# Shaping a nanobody against a flowering-plant small ubiquitin-related modifier (SUMO)

The target, SUMO: MSASGVTQQHEEDKKPNDQSAHINLKVKGQDGNEVFFRIKRSTQLKKLMNAYCDRQSVEMNSIAFLFDGRRLRGDQTPDELEMEDGDEIDAMLHQTGGARTLT

The starting nanobody, numbered sequentially along its chain: QVQLQESGGGLVQAGGSLRLSCTVSGRTSSGSDLGWFRQAAGKGREFVAAMNIEADLTYHTDSVKGRFTISKDSAKNTMYLQMNSLKPEDTAVYYCAHIEYRGYGGTKTKTYNWGQGTQVTVSS

A model of the two together, with the target as the first chain:
């Protein structure tokens, strides 16, 4: 068997000082609903959490957001958590009491 | 007093592309959103895609994933919806909206300012 040589590639010019990369994240509710977000890696996740809760007409305090088994805090960013494009966040509705929710 | 004017609707064949525009006049507060909604004949108005005013977060429904892209040109005060790979089920009147949030926590009150709508018809 013969081994192939290594293919060399030309380096690009040095990139500008730009940290605005976006990634795609999926938020999946307990009912199977999915909301797809595109968010800058430096943006605090509270913006995503607020948008999800507003879309679902639920209170912010009634949802726990989980990534990789860990509860997320709103002050964290995708970059801090090393999230990658296509990662999934679970949204868990935490409720006690009756079922008198009106929209 | 936000005013919204949609344009760019029309008739297009399935698999085609169309770009909707929404020109925004008046003042938009920080923390508000701009969005696209659609209403097919005989159905309720449904959410398509939205972005916050700062444009560092966008979101959309599953049915348009990978096909529709929302963007904004702040110099022109114009939001866009690029619609690719159109399907007959995308046929609807498309509305842009300015969404302002007031209140507390997750039970915020939403205030919508709607455009007058633009028809998109996708023939098979």
């Amino acid at each position: 068997m013969s081994a192939s040589g290594v293919t060399q590639q030309h380096e690009e010019d040095k990139k500008p000082n730009d940290q605005s990369a976006h990634i795609n994240l999926k938020v999946k509710g307990q009912d199977g609903n999915e909301v797809f977000f595109r968010i800058k890696r430096s943006t605090q996740l509270k913006k995503l959490m607020n948008a999800y809760c507003d879309r679902q007409s639920v209170e912010m305090n009634s949802i726990a957001f989980l990534f990789d088994g860990r509860r997320l805090r709103g002050d964290q960013t995708p970059d801090e958590l090393e999230m990658e494009d296509g990662d999934e966040i679970d949204a868990m509705l935490h409720q006690t009491g009756g079922a008198r929710t009106l929209t | 007093q936000v005013q919204l004017q949609e344009s760019g609707g029309g008739l297009v064949q399935a698999g085609g592309s169309l770009r909707l525009s929404c020109t925004v006049s008046g003042r938009t507060s920080s923390g508000s959103d701009l969005g696209w909604f659609r209403q097919a004949a005989g159905k309720g108005r449904e959410f398509v895609a939205a972005m916050n005013i700062e444009a560092d977060l966008t979101y959309h429904t599953d049915s348009v994933k990978g096909r529709f892209t929302i963007s904004k040109d702040s110099a022109k005060n114009t939001m866009y919806l690029q619609m690719n790979s159109l399907k007959p089920e995308d046929t609807a009147v498309y509305y842009c909206a300015h969404i302002e949030y007031r209140g507390y926590g997750g039970t915020k009150t939403k205030t919508y300012n709607w455009g007058q709508g633009t028809q998109v018809t996708v023939s098979s």

Every structure and every change in binding described here was predicted by computer, and none was measured at the bench.

## CDR1 and the CDR2 strand

The first variant put G31R into CDR1, where the glycine had no steady contact with the target. Predicted binding was about the same, so the starting design remained the template, the sequence on which variants were built. The arginine found no lasting partner either, although binder E54 gained a salt bridge to target K47.

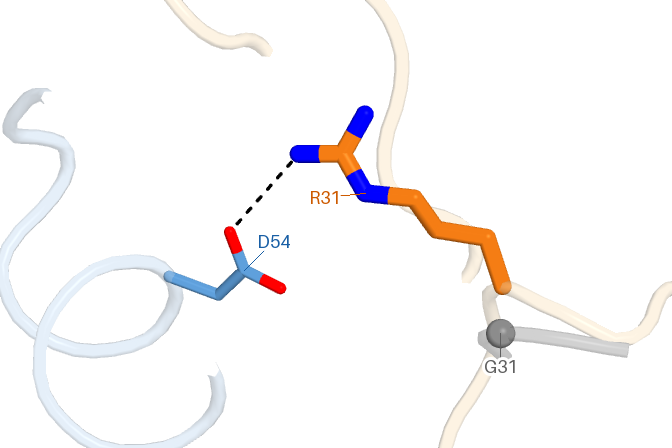
G31R near target D54, with the old binder laid onto the new pose, the old residue in gray, the new in orange and the target in blue. Only one of the repeated predictions is pictured each time, with dashes for its possible hydrogen bonds; the text goes by what most predictions agree on, which may be fewer bonds.

Next came D56E, L57R, Y59D and K108R together. Binder D56 had shared a backbone hydrogen bond with target K40 and a salt bridge with target K47. Binder L57 had rested on the target's F37, I39, K47 and L48, and binder Y59 on its V35, F37 and A51, while binder K108 grazed target N50. The variant scored below the template. It could not be placed reliably, plausibly because two charges now faced a largely hydrophobic patch.

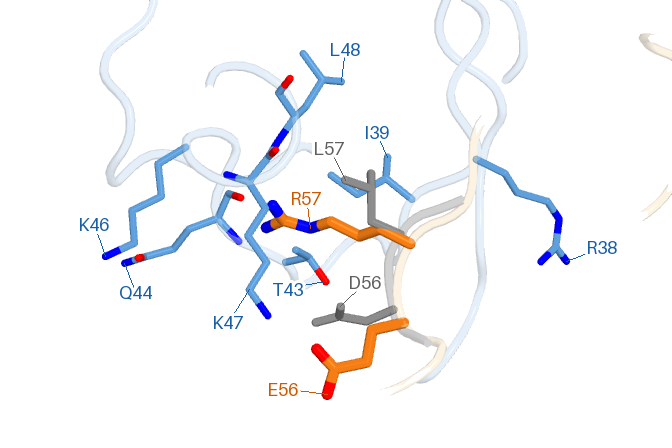
L57R and D56E laid onto the earlier pose, near target I39, K47 and L48.

What about Y59V with K108V? These replaced the ring lying on target V35, F37 and A51, and the lysine brushing target N50. Predicted binding was weaker. No clear binding mode emerged, and valine, though hydrophobic, may have been too short to cover the tyrosine's patch.

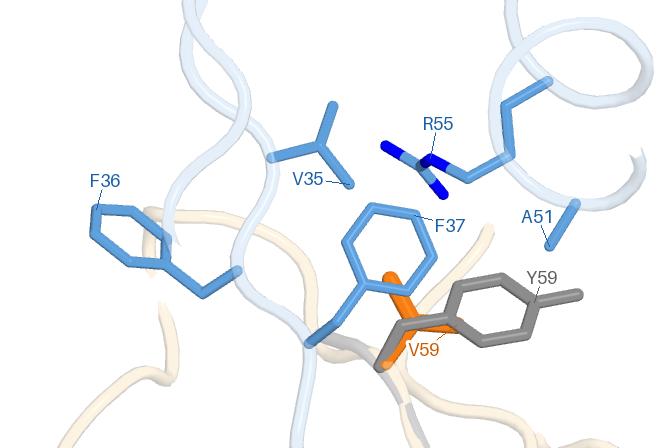
Y59V beside target V35, F37 and A51.

Y59R then changed that same tyrosine alone, and the variant ranked worse, with an uncertain pose. Here we could blame a single substitution. Arginine had the length, but its charged tip probably made a poor replacement for an aromatic ring on nonpolar side chains.

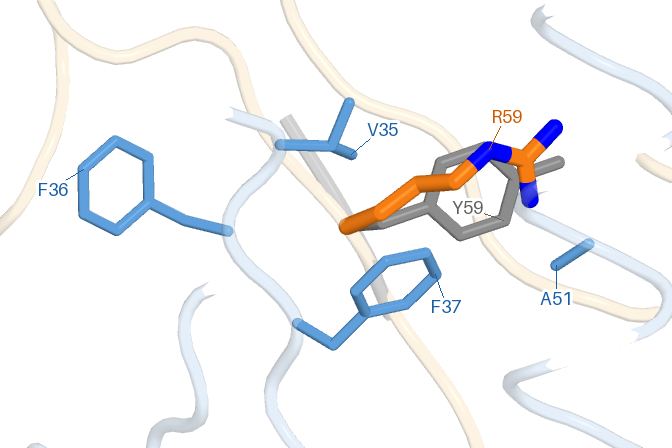
Y59R with target V35, F36, F37 and A51.

Another variant combined A55P, D56E, T58F and Y59L. Alongside the D56 and Y59 contacts we have met, binder A55 had skimmed target H22, and binder T58 had paired its backbone with target R38. The set was predicted to be harmful, and it yielded no dependable pose. Proline might have distorted the approach to the paired strand, or leucine might have failed to replace the ring.

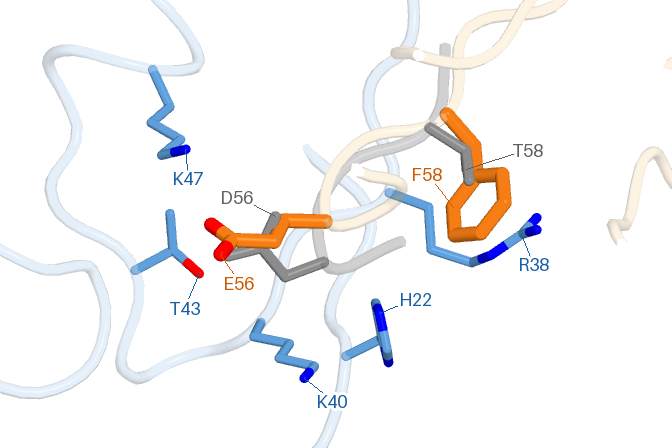
D56E and T58F near target H22, R38, K40 and K47.

D56Y with Y59F removed the acid beside target K40 and K47, along with the hydroxyl of the ring on target F37. This pair was predicted to weaken binding, and its placement was unresolved. Keeping an aromatic at binder position 59 was therefore insufficient here, though the lost charge at 56 could have been responsible.

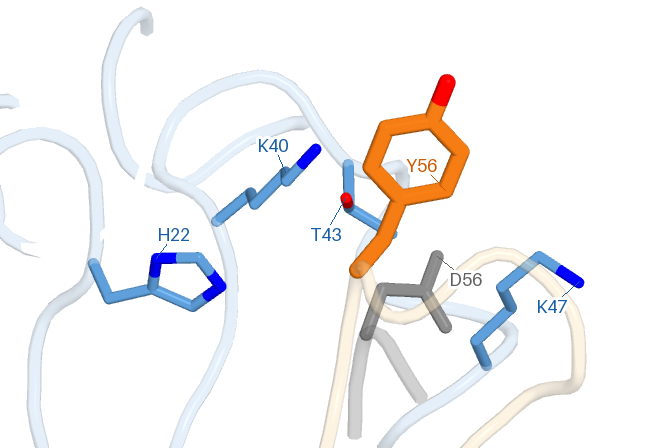
D56Y among target H22, K40, T43 and K47.

## Along the target's helix and the loop beyond

Over in CDR3, T107R replaced a threonine that only brushed target E59. It ranked level with the template and was not kept. The arginine lay against target E59 and formed a salt bridge with it, while binder D56 gained contact with target T43. An exposed ion pair may have gained little over leaving both charges in water.

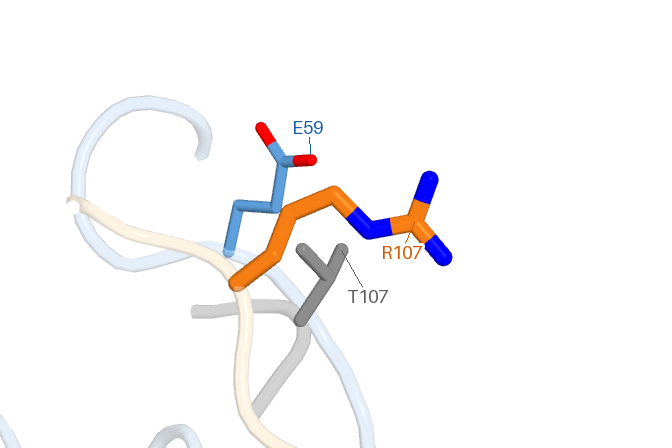
T107R and target E59.

N52V changed a CDR2 asparagine that lightly touched target K47. This variant scored above the starting design and became the template. The valine merely grazed target A51, but contacts shifted elsewhere. Binder D56 traded its backbone bond to target K40 and its bridge to target K47 for a hydrogen bond to target H22 and a bridge to K40. Binder L57 lost target L48, and binder K108 settled against target S57. A small nonpolar residue may have let the nanobody sit more comfortably on the helix.

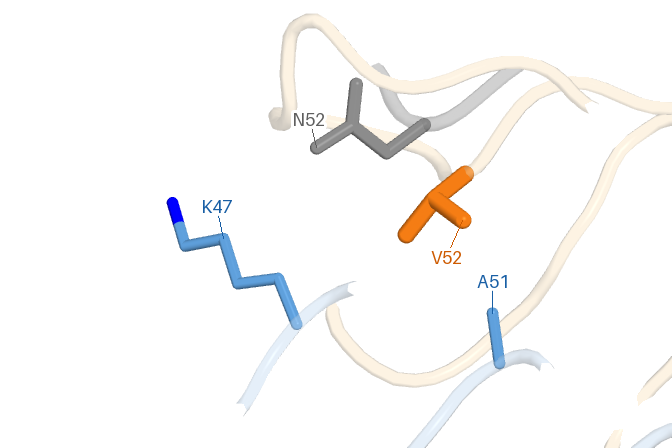
N52V near target K47 and A51.

On this template, binder K110 leaned on target R55 and hydrogen-bonded to its backbone. K110Q was predicted to be harmless, but brought no gain and was set aside. Glutamine bonded to target S57 and to the backbones of target D54 and R55, perhaps only making up for the lysine's lost packing.

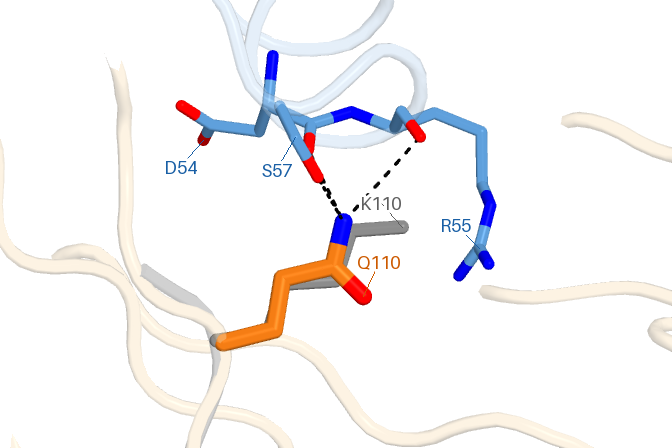
K110Q with target D54, R55 and S57.

D56Y was then tried alone, removing the aspartate that now held target H22 and K40. Predicted binding was far weaker, and the complex had no trustworthy arrangement. A bulky neutral ring probably could not stand in for a small acid beside that lysine.

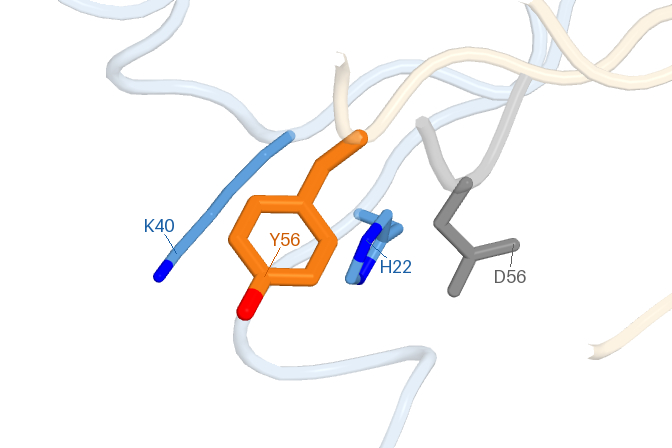
D56Y beside target H22 and K40.

The next variant paired L57I with K110Q. The leucine had been lying on target F37, I39 and K47, and the lysine on target R55. Together they were predicted to strengthen binding, and both entered the template. Isoleucine kept the same partners. Glutamine made its earlier bonds plus another to target R55, which also bonded to binder Y112. Since K110Q alone had been neutral, L57I seemed to matter, by itself or with the glutamine, perhaps because a beta-branched residue suited the strand.

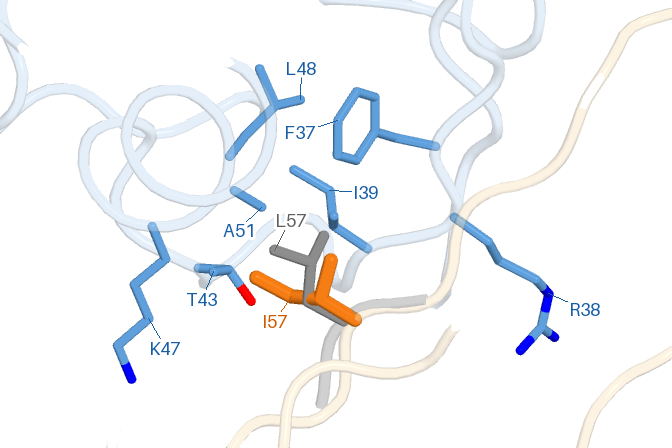
L57I against target F37, I39 and K47.

Y101R and G106T altered a CDR3 tyrosine resting on target D54 and a glycine just reaching target E59. The variant scored far below the template and could not be positioned with confidence. You might have expected arginine to suit a nearby acid, but the ring's packing may have mattered more, or the loop may have needed glycine's flexibility.

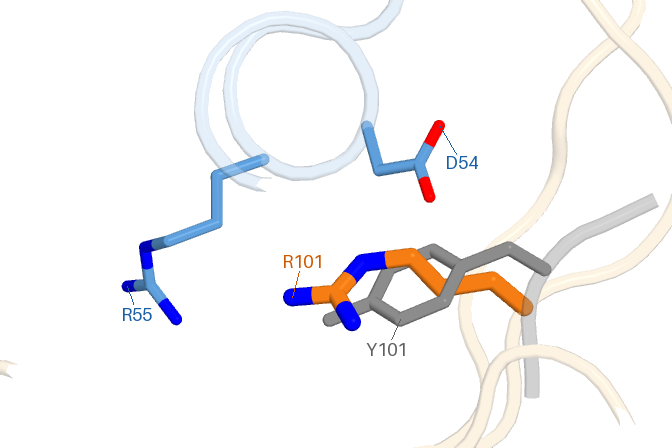
Y101R near target D54 and R55.

V52F enlarged the valine that grazed target A51. It ranked far worse, with no convincing pose. Valine had now outdone both asparagine and phenylalanine, which suggested a tight space suited to something small and nonpolar.

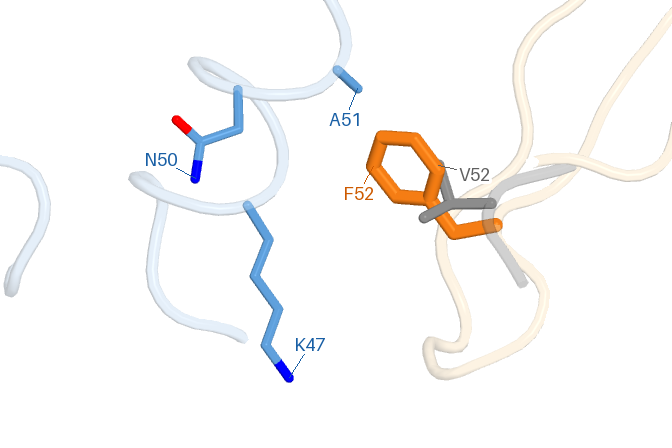
V52F beside target K47, N50 and A51.

## The rim of the interface

G105N changed a CDR3 glycine with no regular target partner. Predicted binding hardly moved, and the template stayed as it was. The asparagine also made no lasting contact, presumably remaining in solvent.

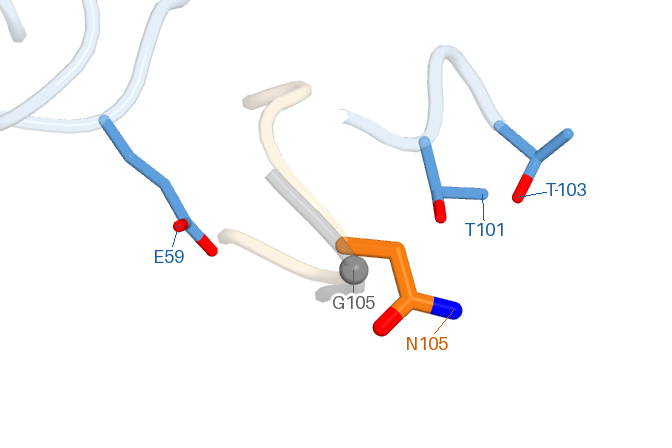
G105N with target E59, T101 and T103.

Then G31R returned, on a template where the glycine now lay just within reach of target D54. It was predicted to be helpful and was carried forward. The arginine formed a salt bridge with target D54, binder Y101 gained packing against target R55, and binder K108 bonded to the backbone of target V58. The intervening substitutions had probably brought CDR1 close enough for a once-neutral change to pay off.

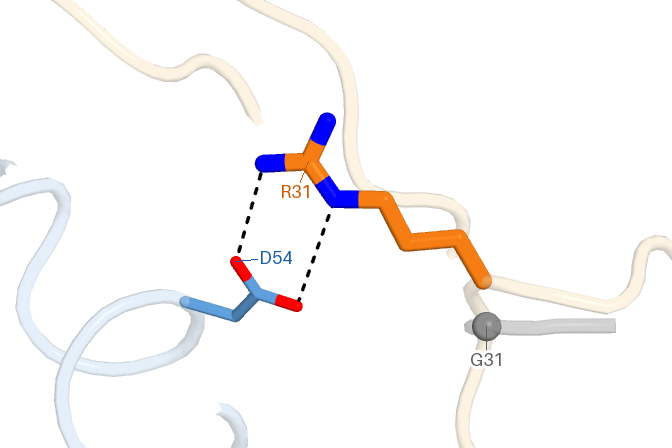
G31R and target D54.

Nearby, S29A replaced a serine that made no steady target contact. The variant scored about level with the template and was not retained. Alanine had no partner either, so the hydroxyl was probably dispensable.

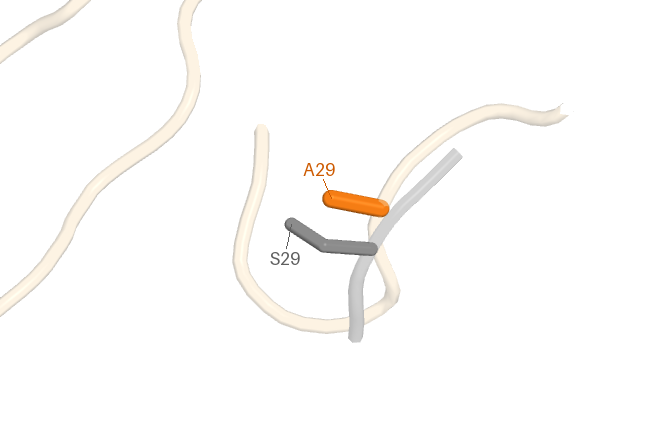
S29A, with no target residue close enough to draw.

I53V, E54S, Y104S and T107R arrived together. Of the old residues, only Y104 had even a slight regular contact, with target E59. Predicted binding was stronger, and all four joined the template. Binder S104 still just skimmed target E59 and the others had no steady partners, so the contacts did not explain the gain or single out a substitution.

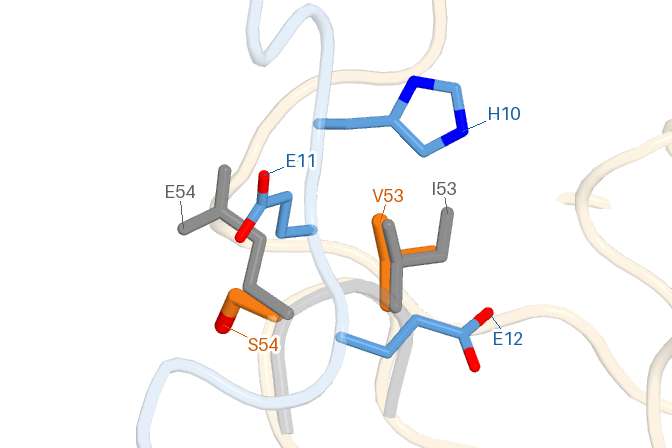
I53V and E54S with target H10, E11 and E12, the old binder laid onto the new pose.

S54E and Q110K restored two starting residues. The serine had no steady partner, while the glutamine bonded to target S57 and the backbones of target D54 and R55. This variant ranked far worse and was dropped. The glutamate found no partner, and the lysine kept only the backbone bond to target R55. That arginine also lost binder Y101 and Y112, though it gained binder F47. Disruption of the CDR3 network was a plausible cause, but the lysine-glutamine exchange alone had once been neutral, so S54E may have contributed.

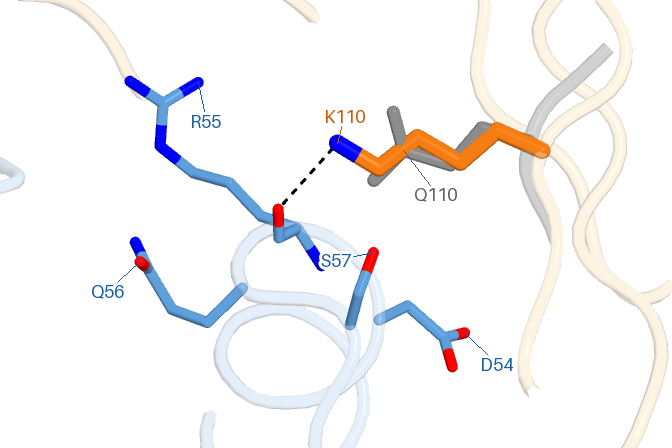
Q110K beside target D54, R55, Q56 and S57.

## The whole interface

The best design carried G31R, N52V, I53V, E54S, L57I, Y104S, T107R and K110Q. It ranked far better than the start, with a confidently predicted interface.

Its sequence was: QVQLQESGGGLVQAGGSLRLSCTVSGRTSSRSDLGWFRQAAGKGREFVAAMVVSADITYHTDSVKGRFTISKDSAKNTMYLQMNSLKPEDTAVYYCAHIEYRGSGGRKTQTYNWGQGTQVTVSS

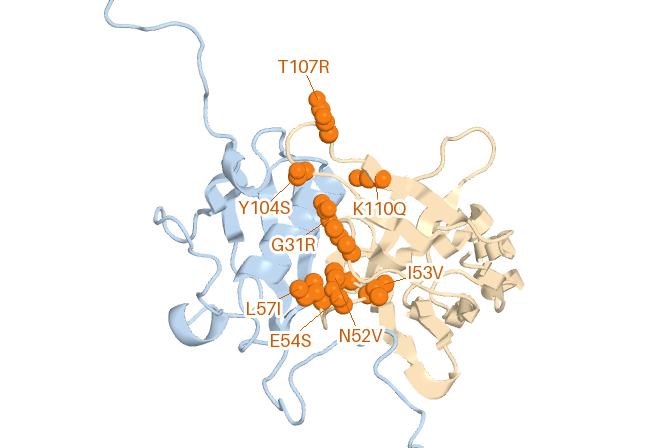
The whole final complex, with the target in pale blue, the binder in pale orange and side chains that differ from the start as orange spheres.

So what did this target want? The predictions favored a binder strand paired with the target's own, through backbone bonds from binder T58 and H60 to target R38 and F36. Along it, they favored isoleucine at binder 57 and tyrosine at 59 over the hydrophobic patch around target F37, and aspartate at 56 beside target H22 and K40. Binder position 52 did best with a compact valine.

Around target D54, R55 and S57, the favored design offered a positive charge at binder 31, an aromatic ring at 101, and hydrogen bonds from Q110 and Y112.

The predictions argued against bulky rings at binder 52 or 56 and against charge on the hydrophobic patch, and every variant that replaced binder Y59 ranked worse. They did not reward every new salt bridge or hydrogen bond, but they did favor giving a neutral substitution another try once the template had changed.